The target is the autoproteolytic subunit of translesion error-prone DNA polymerase V from Gammaproteobacteria.

Target sequence: MTIGHGGKRSGAGRKKGSGAFGEATKVVRIPESQVDTVKQWLDNYKQNLSDASLQQLDALSGMVEEAEQLLPLYSHKVIAGFPSPADDFVEARLDLNEKLAPNRHSSFLLKVQGDSMRDAGIFDGDILVVDRSQSPQSGKIVIAALDGELTVKRLAIRQDGTFLLPENPDYPEIKVSEENDMVIWGVVTSCIHQF

Starting minibinder sequence: DDGEVDLYIYVYRRDGRLLIVVFFLARRRNEDDGNIYYQIEVLVYRLDADGEYRKVMEDLFYAFSRRSAERFIEWLAEYLYDEYLARQ

Backbone model:
């Protein structure tokens, strides 16, 4: 984020991830069978509102003046998940992507930096096809954010913990501890090596 | 957990625009190895000042603890506010 960029932190109140009417956000547990109903309601939200109703949704703008902070690697990846130079590249390769990325609606491309996965055939500069819809399983090559830094590694879920394994003996295994935040962004399904 | 999903909704408003960020957090068991993971689905909708309303993002993420998933949800909601509303 540029979390620090939006004229933030000037509000008198605390930051709110507030509900639709300016209240603090609460976690609501719903049956999974109702998820599509909620999605349909959200998709049709505009049709259910008038201009007067939109005025009733007024919430504190810029609820918190955001400090500059922990934006570096996540912002790069999240921004690339929308129309980006990588998306232009993917569109030029649509026919090939049907073979390499059968779930192309849930897949994105990522360029590799480094050689920690060399022995898996993944080299610096390669393009990875990453499927967000595949559940992470032990043995899969994943894109993981570990404490805010993106990496490509092999996931190993063992009796004594979860590990991110390089495929290069020059790099150490990484044991993910309770003090680390690890989020899997997707499973690597293909690698495209260009000469 | 089976059959239930935690719903997180963040609503932001700025300069006549509205951003709705919705997370579906579900506890899953991998049928192949029995490991528990948390699936985080995010949908982002924006209503612009000219009245145009659209879904501007949808994505999936995974974590191996509820704590990590919820911390990520909080971080991502703030990030998305800045990217889709505060900057623009």
């Amino acid at each position: 984020m540029t979390i620090g960029h939006g004229g933030k932190r000037s509000g008198a109140g605390r930051k709110k991830g507030s509900g639709a009417f300016g209240e603090a956000t609460k976690v609501v547990r719903i049956p999974e069978s109702q998820v599509d109903t909620v999605k349909q309601w959200l998709d049709n939200y505009k049709q259910n509102l008038s201009d007067a109703s939109l005025q009733q949704l007024d919430a504190l703008s810029g609820m918190v003046e955001e400090a500059e902070q922990l934006l570096p690697l996540y912002s790069h990846k999240v921004i690339a998940g929308f129309p980006s130079p990588a998306d232009d590249f993917v569109e030029a390769r649509l026919d090939l992507n049907e073979k390499l990325a059968p779930n192309r609606h849930s897949s994105f491309l990522l360029k590799v930096q480094g050689d920690s996965m060399r022995d898996a055939g993944i080299f610096d500069g390669d393009i990875l096809v990453v499927d967000r819809s595949q559940s992470p399983q032990s043995g899969k090559i994943v894109i993981a954010a570990l404490d805010g830094e993106l990496t490509v590694k092999r996931l190993a879920i063992r009796q004594d913990g979860t590990f991110l394994l390089p495929e290069n003996p020059d790099y150490p295994e990484i044991k993910v501890s309770e003090e680390n935040d690890m989020v899997i962004w997707g499973v690597v399904t293909s690698c495209i090596h260009q000469f | 957990d089976d059959g239930e999903v935690d719903l997180y909704i963040y609503v932001y408003r700025r300069d006549g625009r509205l951003l709705i960020v919705v997370f579906f957090l579900a506890r899953r068991r991998n049928e192949d190895d029995g490991n528990i993971y948390y699936q985080i689905e995010v949908l982002v909708y924006r209503l612009d000042a000219d009245g145009e309303y659209r879904k501007v993002m949808e994505d999936l993420f995974y974590a191996f603890s509820r704590r990590s998933a919820e911390r990520f949800i909080e971080w991502l909601a703030e990030y998305l506010y800045d990217e889709y509303l505060a900057r623009q």

All structures and changes in binding described here come from computation, not experiment.

## Round 1

The starting binder, the first parent sequence, receives Asp6 to Thr, Arg13 to Lys, Phe61 to Leu and Asp82 to Ser. Asp6 forms a salt bridge with target Arg29, and Phe61 rests against target Val183 and Trp185; the others make no steady contact.

Predicted binding is far weaker, and the mutations are dropped. No reliable complex emerges, but losing a charge pair and an aromatic ring could both contribute.

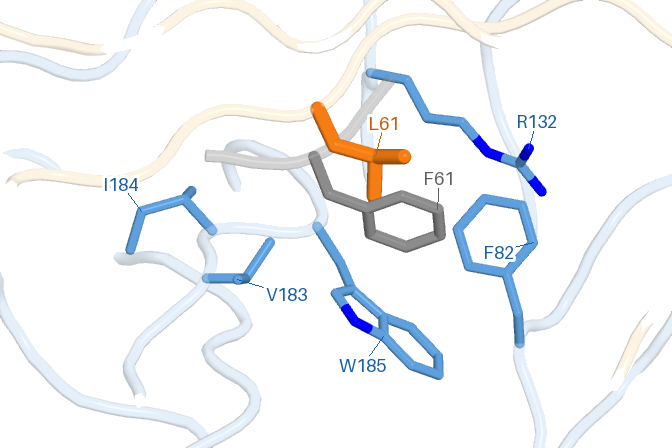
Phe61 to Leu, with the old side chain gray, the new one orange and target residues, including Val183 and Trp185, blue. Here and below, any dashes link polar atoms that lie close in one sampled model; the text goes by what most predictions agree on, which may be fewer bonds.

## Round 2

In the binder's first strand, Glu4 changes to Trp and Ile9 to Leu. Glu4 pairs with target Arg29, while Ile9 has a backbone hydrogen bond to target Thr25.

The pair is predicted to boost binding and enters the parent sequence. Trp4 lies across target Arg29, Ile30 and Pro31, whereas Leu9 only grazes the target. The broad indole ring may repay the lost salt bridge, though a shift also relieves repulsion between binder Arg66 and target Arg29.

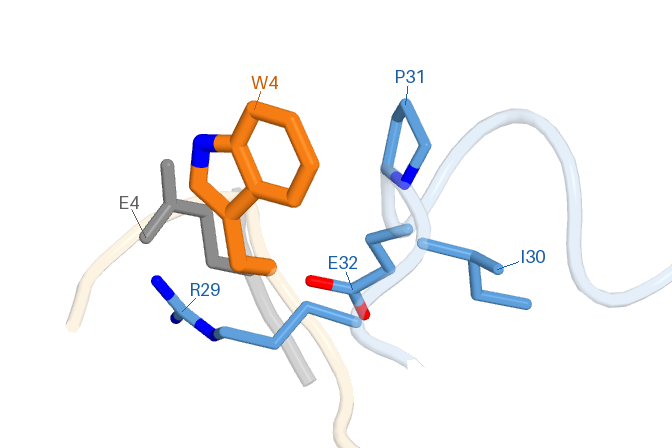
Glu4 to Trp, beside target Arg29, Ile30 and Pro31.

## Round 3

This round combines Asp1 to Trp, Tyr45 to Asn, Arg71 to Phe and Tyr79 to Ile. Asp1 and Arg71 form salt bridges with target Arg29 and Asp181, respectively. Tyr45 touches target Leu42 and Asp43, and Tyr79 meets target Phe82.

The set is predicted to be severely damaging and is discarded. Trp1 and Phe71 keep their neighbors without pairing charges, Asn45 loses target Asp43, and Ile79 has no steady partner. Aromatic packing seems a poor substitute for these combined losses.

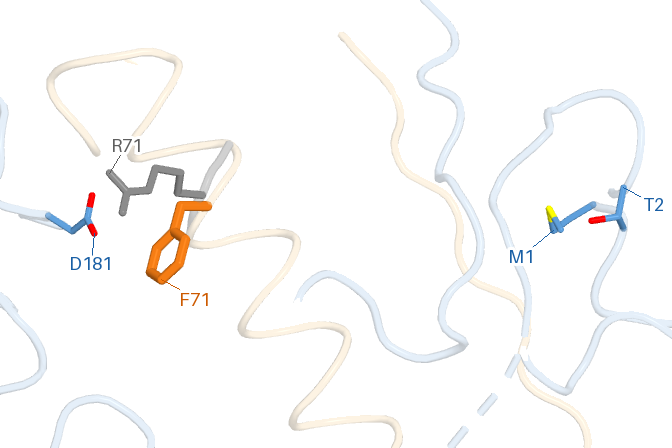
Arg71 to Phe, near target Asp181.

## Round 4

The mutations are Gly3 to Tyr, Tyr37 to Asn, Phe61 to Val and Phe72 to Tyr. Gly3 shares a backbone hydrogen bond with target Glu32, Tyr37 lies against target Ser135 and Pro136, and both phenylalanines touch target Val183.

They are predicted to destabilize the complex greatly, so the parent sequence stays. The new contacts are too uncertain to read. Shrinking Phe61 again accompanies a large loss, suggesting that its ring matters, although it is never changed alone.

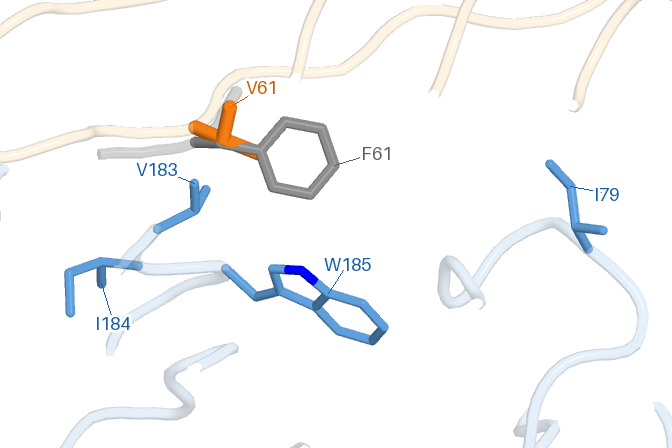
Phe61 to Val, with target Val183 and Trp185.

## Round 5

Next come Trp4 to Thr, Glu41 to Ile, Tyr62 to Leu and Leu80 to Trp. Trp4 covers target Arg29 through Pro31, Glu41 pairs with target Lys39, and Tyr62 hydrogen-bonds to the target backbone at Arg132, Ser133 and Ile184. Leu80 has no regular contact.

Predicted binding is much weaker, and none is kept. The binder cannot be placed with confidence, plausibly because two rings and a salt bridge disappear together.

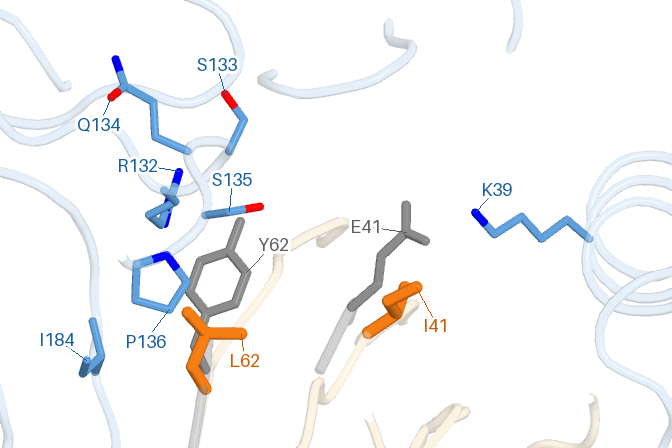
Tyr62 to Leu and Glu41 to Ile, with target Lys39, Arg132 and Ile184.

## Round 6

Tyr45 to Asp alters the binder's third strand, where the tyrosine leans on target Leu42 and hydrogen-bonds to target Asp43.

This is predicted to diminish binding and is set aside. Asp45 gains a salt bridge with target Lys46, but binder Tyr53 loses contact with target Leu42 and Tyr45. A charge pair apparently cannot replace a ring seated against this target helix.

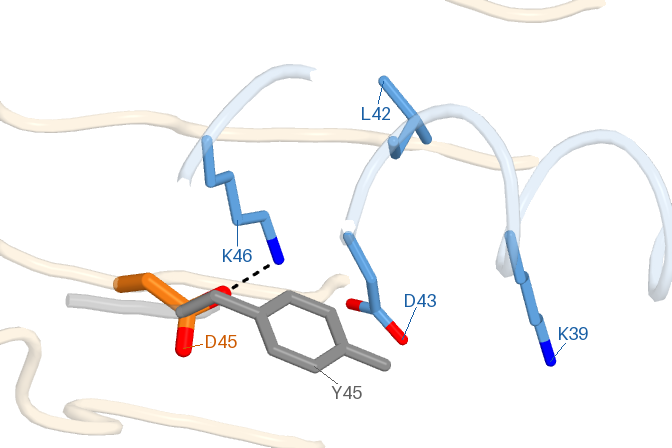
Tyr45 to Asp, beside target Leu42, Asp43 and Lys46.

## Round 7

The binder takes Tyr37 to Leu, Glu41 to Gln, Met57 to Ile and Leu60 to Asp. Tyr37 touches target Ser135 and Pro136, Glu41 pairs with target Lys39, and Leu60 contacts target Arg132 and Ser133. Met57 lacks a steady partner.

Predicted binding is weaker, leaving the parent sequence unchanged. Leu37 and Ile57 make no lasting contact, Asp60 only skims the target, and Gln41 offers a hydrogen bond in place of the salt bridge. Reduced packing and charge pairing probably share the cost.

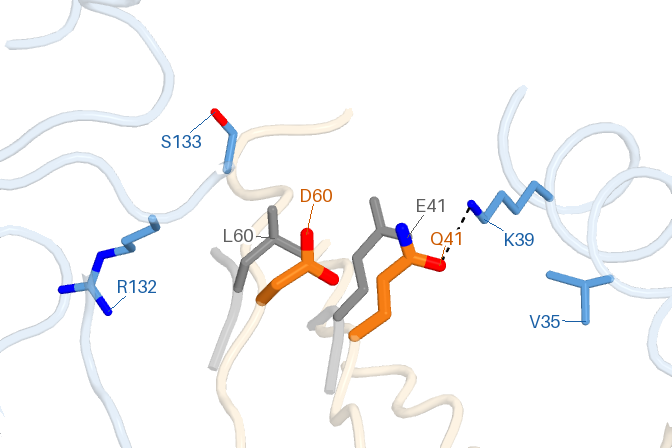
Leu60 to Asp and Glu41 to Gln, with target Lys39, Arg132 and Ser133.

## Round 8

Trp4 to Asp and Asp6 to Val revisit the first strand. Trp4 spans target Arg29 through Pro31, while Asp6 touches target Val27 and pairs with target Arg29.

The combination is predicted to destabilize the complex and is dropped. Asp4 contacts only target Arg29, and Val6 hardly engages. Binder Leu9 and Val11 gain backbone hydrogen bonds, but these seem insufficient to offset the lost ring and salt bridge.

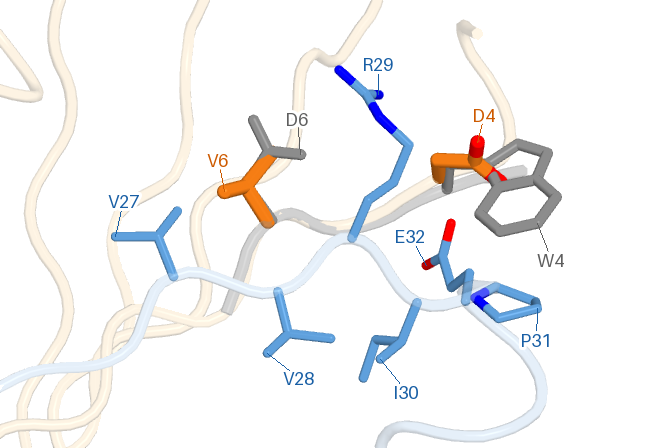
Trp4 to Asp and Asp6 to Val along target Val27 through Glu32, with the old binder overlaid on the new pose.

## Round 9

Tyr62 to Trp is paired with Glu74 to Tyr. Tyr62 sits along the target loop from Arg132 to Pro136, and Glu74, in the binder's helix, brushes target Arg14.

Predicted binding is essentially unchanged, so the parent sequence stands. Trp62 spreads over the loop but loses the hydrogen bonds to it, and Tyr74 finds no steady partner. Binder Tyr37 also loses its packing there, so gains and losses may cancel.

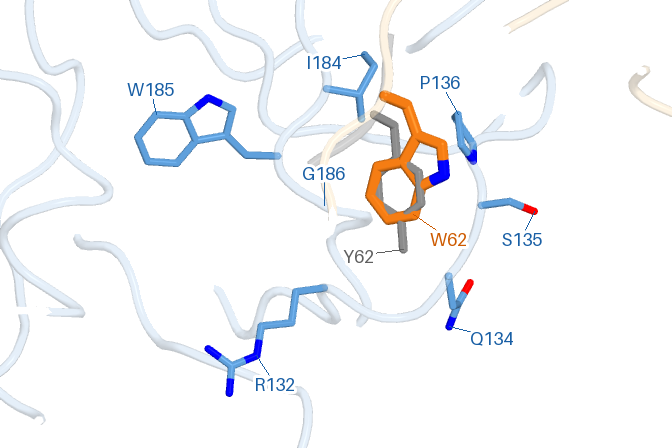
Tyr62 to Trp, near target Gln134, Ser135, Pro136 and Ile184.

## Round 10

Asp33 to Asn and Glu58 to Ile remove two peripheral charges. Asp33 lightly touches target Gln137 and Ser138, and Glu58 just reaches target Arg132.

These mutations are predicted to be damaging and are not retained. Both new side chains remain marginal, so their own contacts explain little. The cost may be indirect, as binder Asn30 and Asp32 lose contacts with target Gln137.

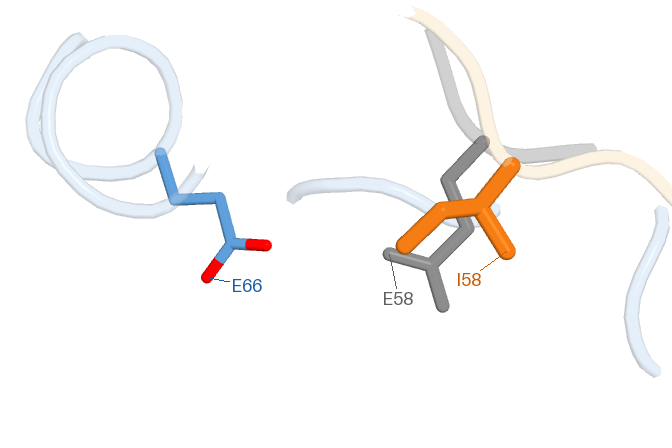
Glu58 to Ile, shown with target Glu66.

## Round 11

This round brings Asp59 to Asn, Phe64 to Leu, Glu74 to Tyr and Glu78 to Gln. Asp59 pairs with target Arg132, and Phe64 lies in a hydrophobic target patch including Leu155, Ile157 and Met182. The glutamates make little or no contact.

Together they are predicted to stabilize the complex, and all join the parent sequence. Asn59 hydrogen-bonds to target Arg132, Leu64 meets target Thr162 and Met182, and Tyr74 and Gln78 only graze the surface. These contacts do not readily explain the gain, though a new salt bridge between binder Arg67 and target Asp181 may help.

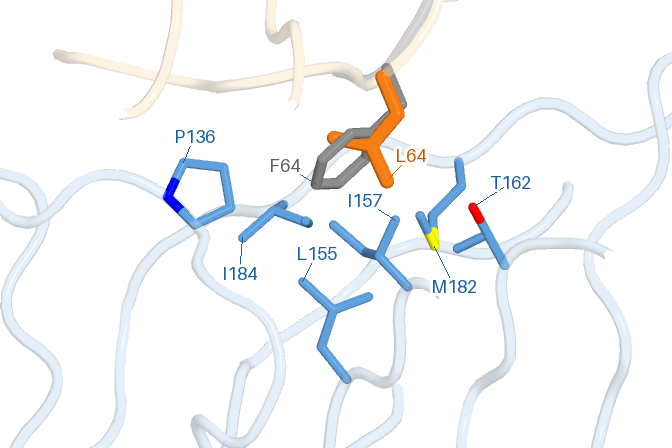
Phe64 to Leu, among target Leu155, Ile157, Thr162 and Met182.

## Round 12

Tyr62 to Trp returns, now alone. The fourth-strand tyrosine covers target Gln134 through Pro136 and hydrogen-bonds to the backbone of target Arg132, Ser133 and Ile184.

The mutation is predicted to be advantageous and is carried forward. Trp62 keeps these contacts except the bond to target Ser133, while binder Asp33 and Tyr37 gain hydrogen bonds to the backbone of target Ser138. The larger ring may seat this region better. The contrast with round 9 suggests that its value depends on the surrounding sequence.

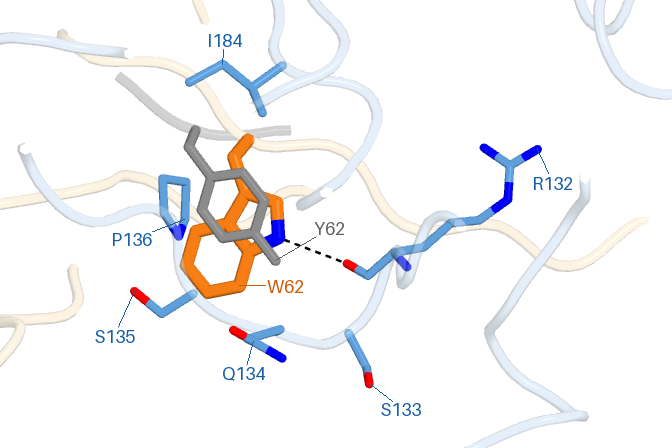
Tyr62 to Trp, alongside target Arg132 through Pro136 and Ile184.

## Round 13

Asn30 to His comes with Trp75 to Ser. Asn30, in the second strand, hydrogen-bonds to target Ser135 and Pro136. From the helix, Trp75 presses against target Leu71, Ser75 and Ile79.

Weaker binding is predicted, and both are discarded. His30 touches the target loop without those hydrogen bonds, and the new serine scarcely reaches the target. Either lost polar contacts or lost hydrophobic bulk could be responsible.

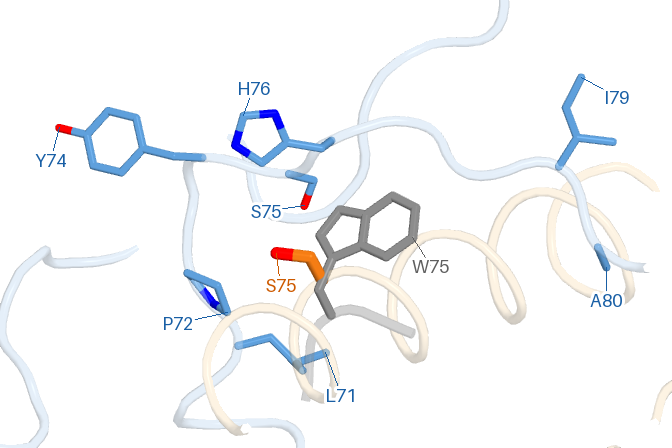
Trp75 to Ser, facing target Leu71, Tyr74 and Ile79.

## Round 14

Val11 to Thr and Tyr79 to Arg accompany two reversions, Trp62 to Tyr and Gln78 to Glu. Val11 contacts target Leu57 and Ser61, and Tyr79 contacts target Ile79 and Phe82. Trp62 covers the target loop around Ser135, while Gln78 brushes target Ala67.

The set is predicted to diminish binding, so the parent sequence remains. Thr11 hydrogen-bonds to target Ser61 but leaves Leu57, Tyr62 still holds the loop, Glu78 stays marginal, and Arg79 has no steady contact. Lost hydrophobic packing probably contributes, as may giving up Trp62.

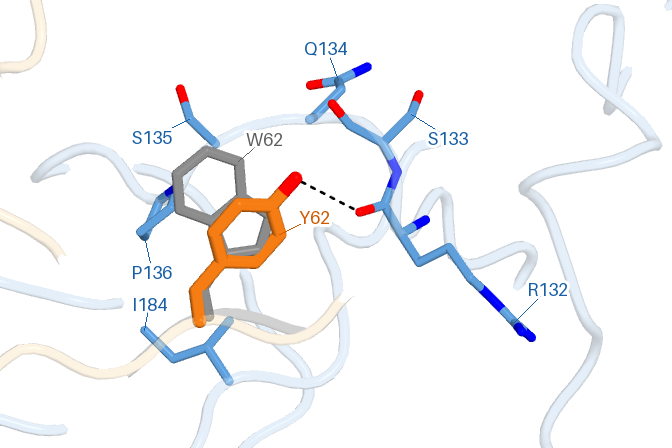
Trp62 to Tyr, with target Arg132, Ser135, Pro136 and Ile184.

## Round 15

Asp33 to Leu and Asn59 to Trp replace two polar residues. Asp33 hydrogen-bonds to the backbone of target Ser138, and Asn59 bonds to target Arg132.

Predicted binding is weaker, and neither is adopted. Leu33 reaches target Ile157 and Arg158, and Trp59 meets target Phe82, Pro83, Phe108 and Arg132. However, both hydrogen bonds vanish, along with those of binder Asn30, which may outweigh the added packing.

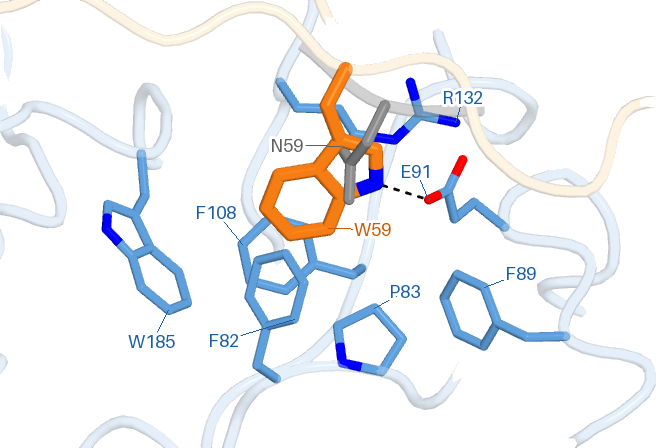
Asn59 to Trp, among target Phe82, Pro83, Phe108 and Arg132.

## What the predictions favor

The best design is the parent sequence from round 12, with far stronger predicted binding than the start. It carries Glu4 to Trp, Ile9 to Leu, Asp59 to Asn, Tyr62 to Trp, Phe64 to Leu, Glu74 to Tyr and Glu78 to Gln.

Final sequence: DDGWVDLYLYVYRRDGRLLIVVFFLARRRNEDDGNIYYQIEVLVYRLDADGEYRKVMENLFWALSRRSAERFIYWLAQYLYDEYLARQ

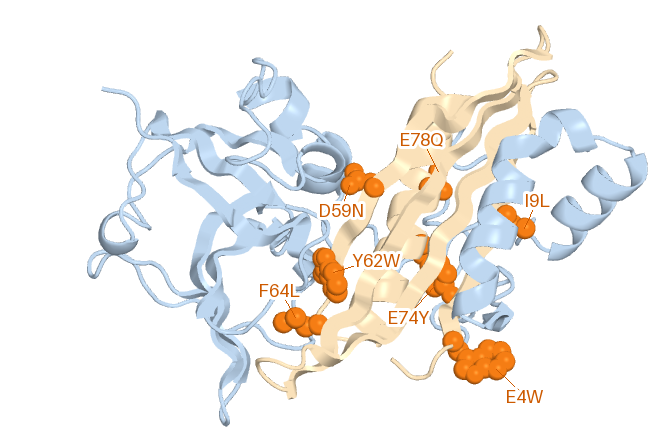
The final complex, with the target pale blue, the binder pale orange and side chains that differ from the start as orange spheres.

The predictions favor a binder that pairs its backbone with target strands around Ile30 and Ile184 and lays large rings beside them: Trp4 over target Arg29 through Pro31, Phe61 against target Val183 and Trp185, and Trp62 along the target loop near Ser135. Binder Tyr45 suits the target helix at Leu42, while binder Trp75 and Tyr79 cover the hydrophobic surface around target Ile79.

Polar contacts complete the interface. Favored designs keep acids at binder positions 6 and 41 for target Arg29 and Lys39, Arg71 for target Asp181, and small hydrogen-bonding side chains at binder positions 30, 33 and 59. Only positions 45 and 62 are mutated alone, so the other preferences are less certain. Overall, the predictions argue against shrinking these aromatic anchors, putting charges in place of packing side chains, or trading established polar contacts for bulk.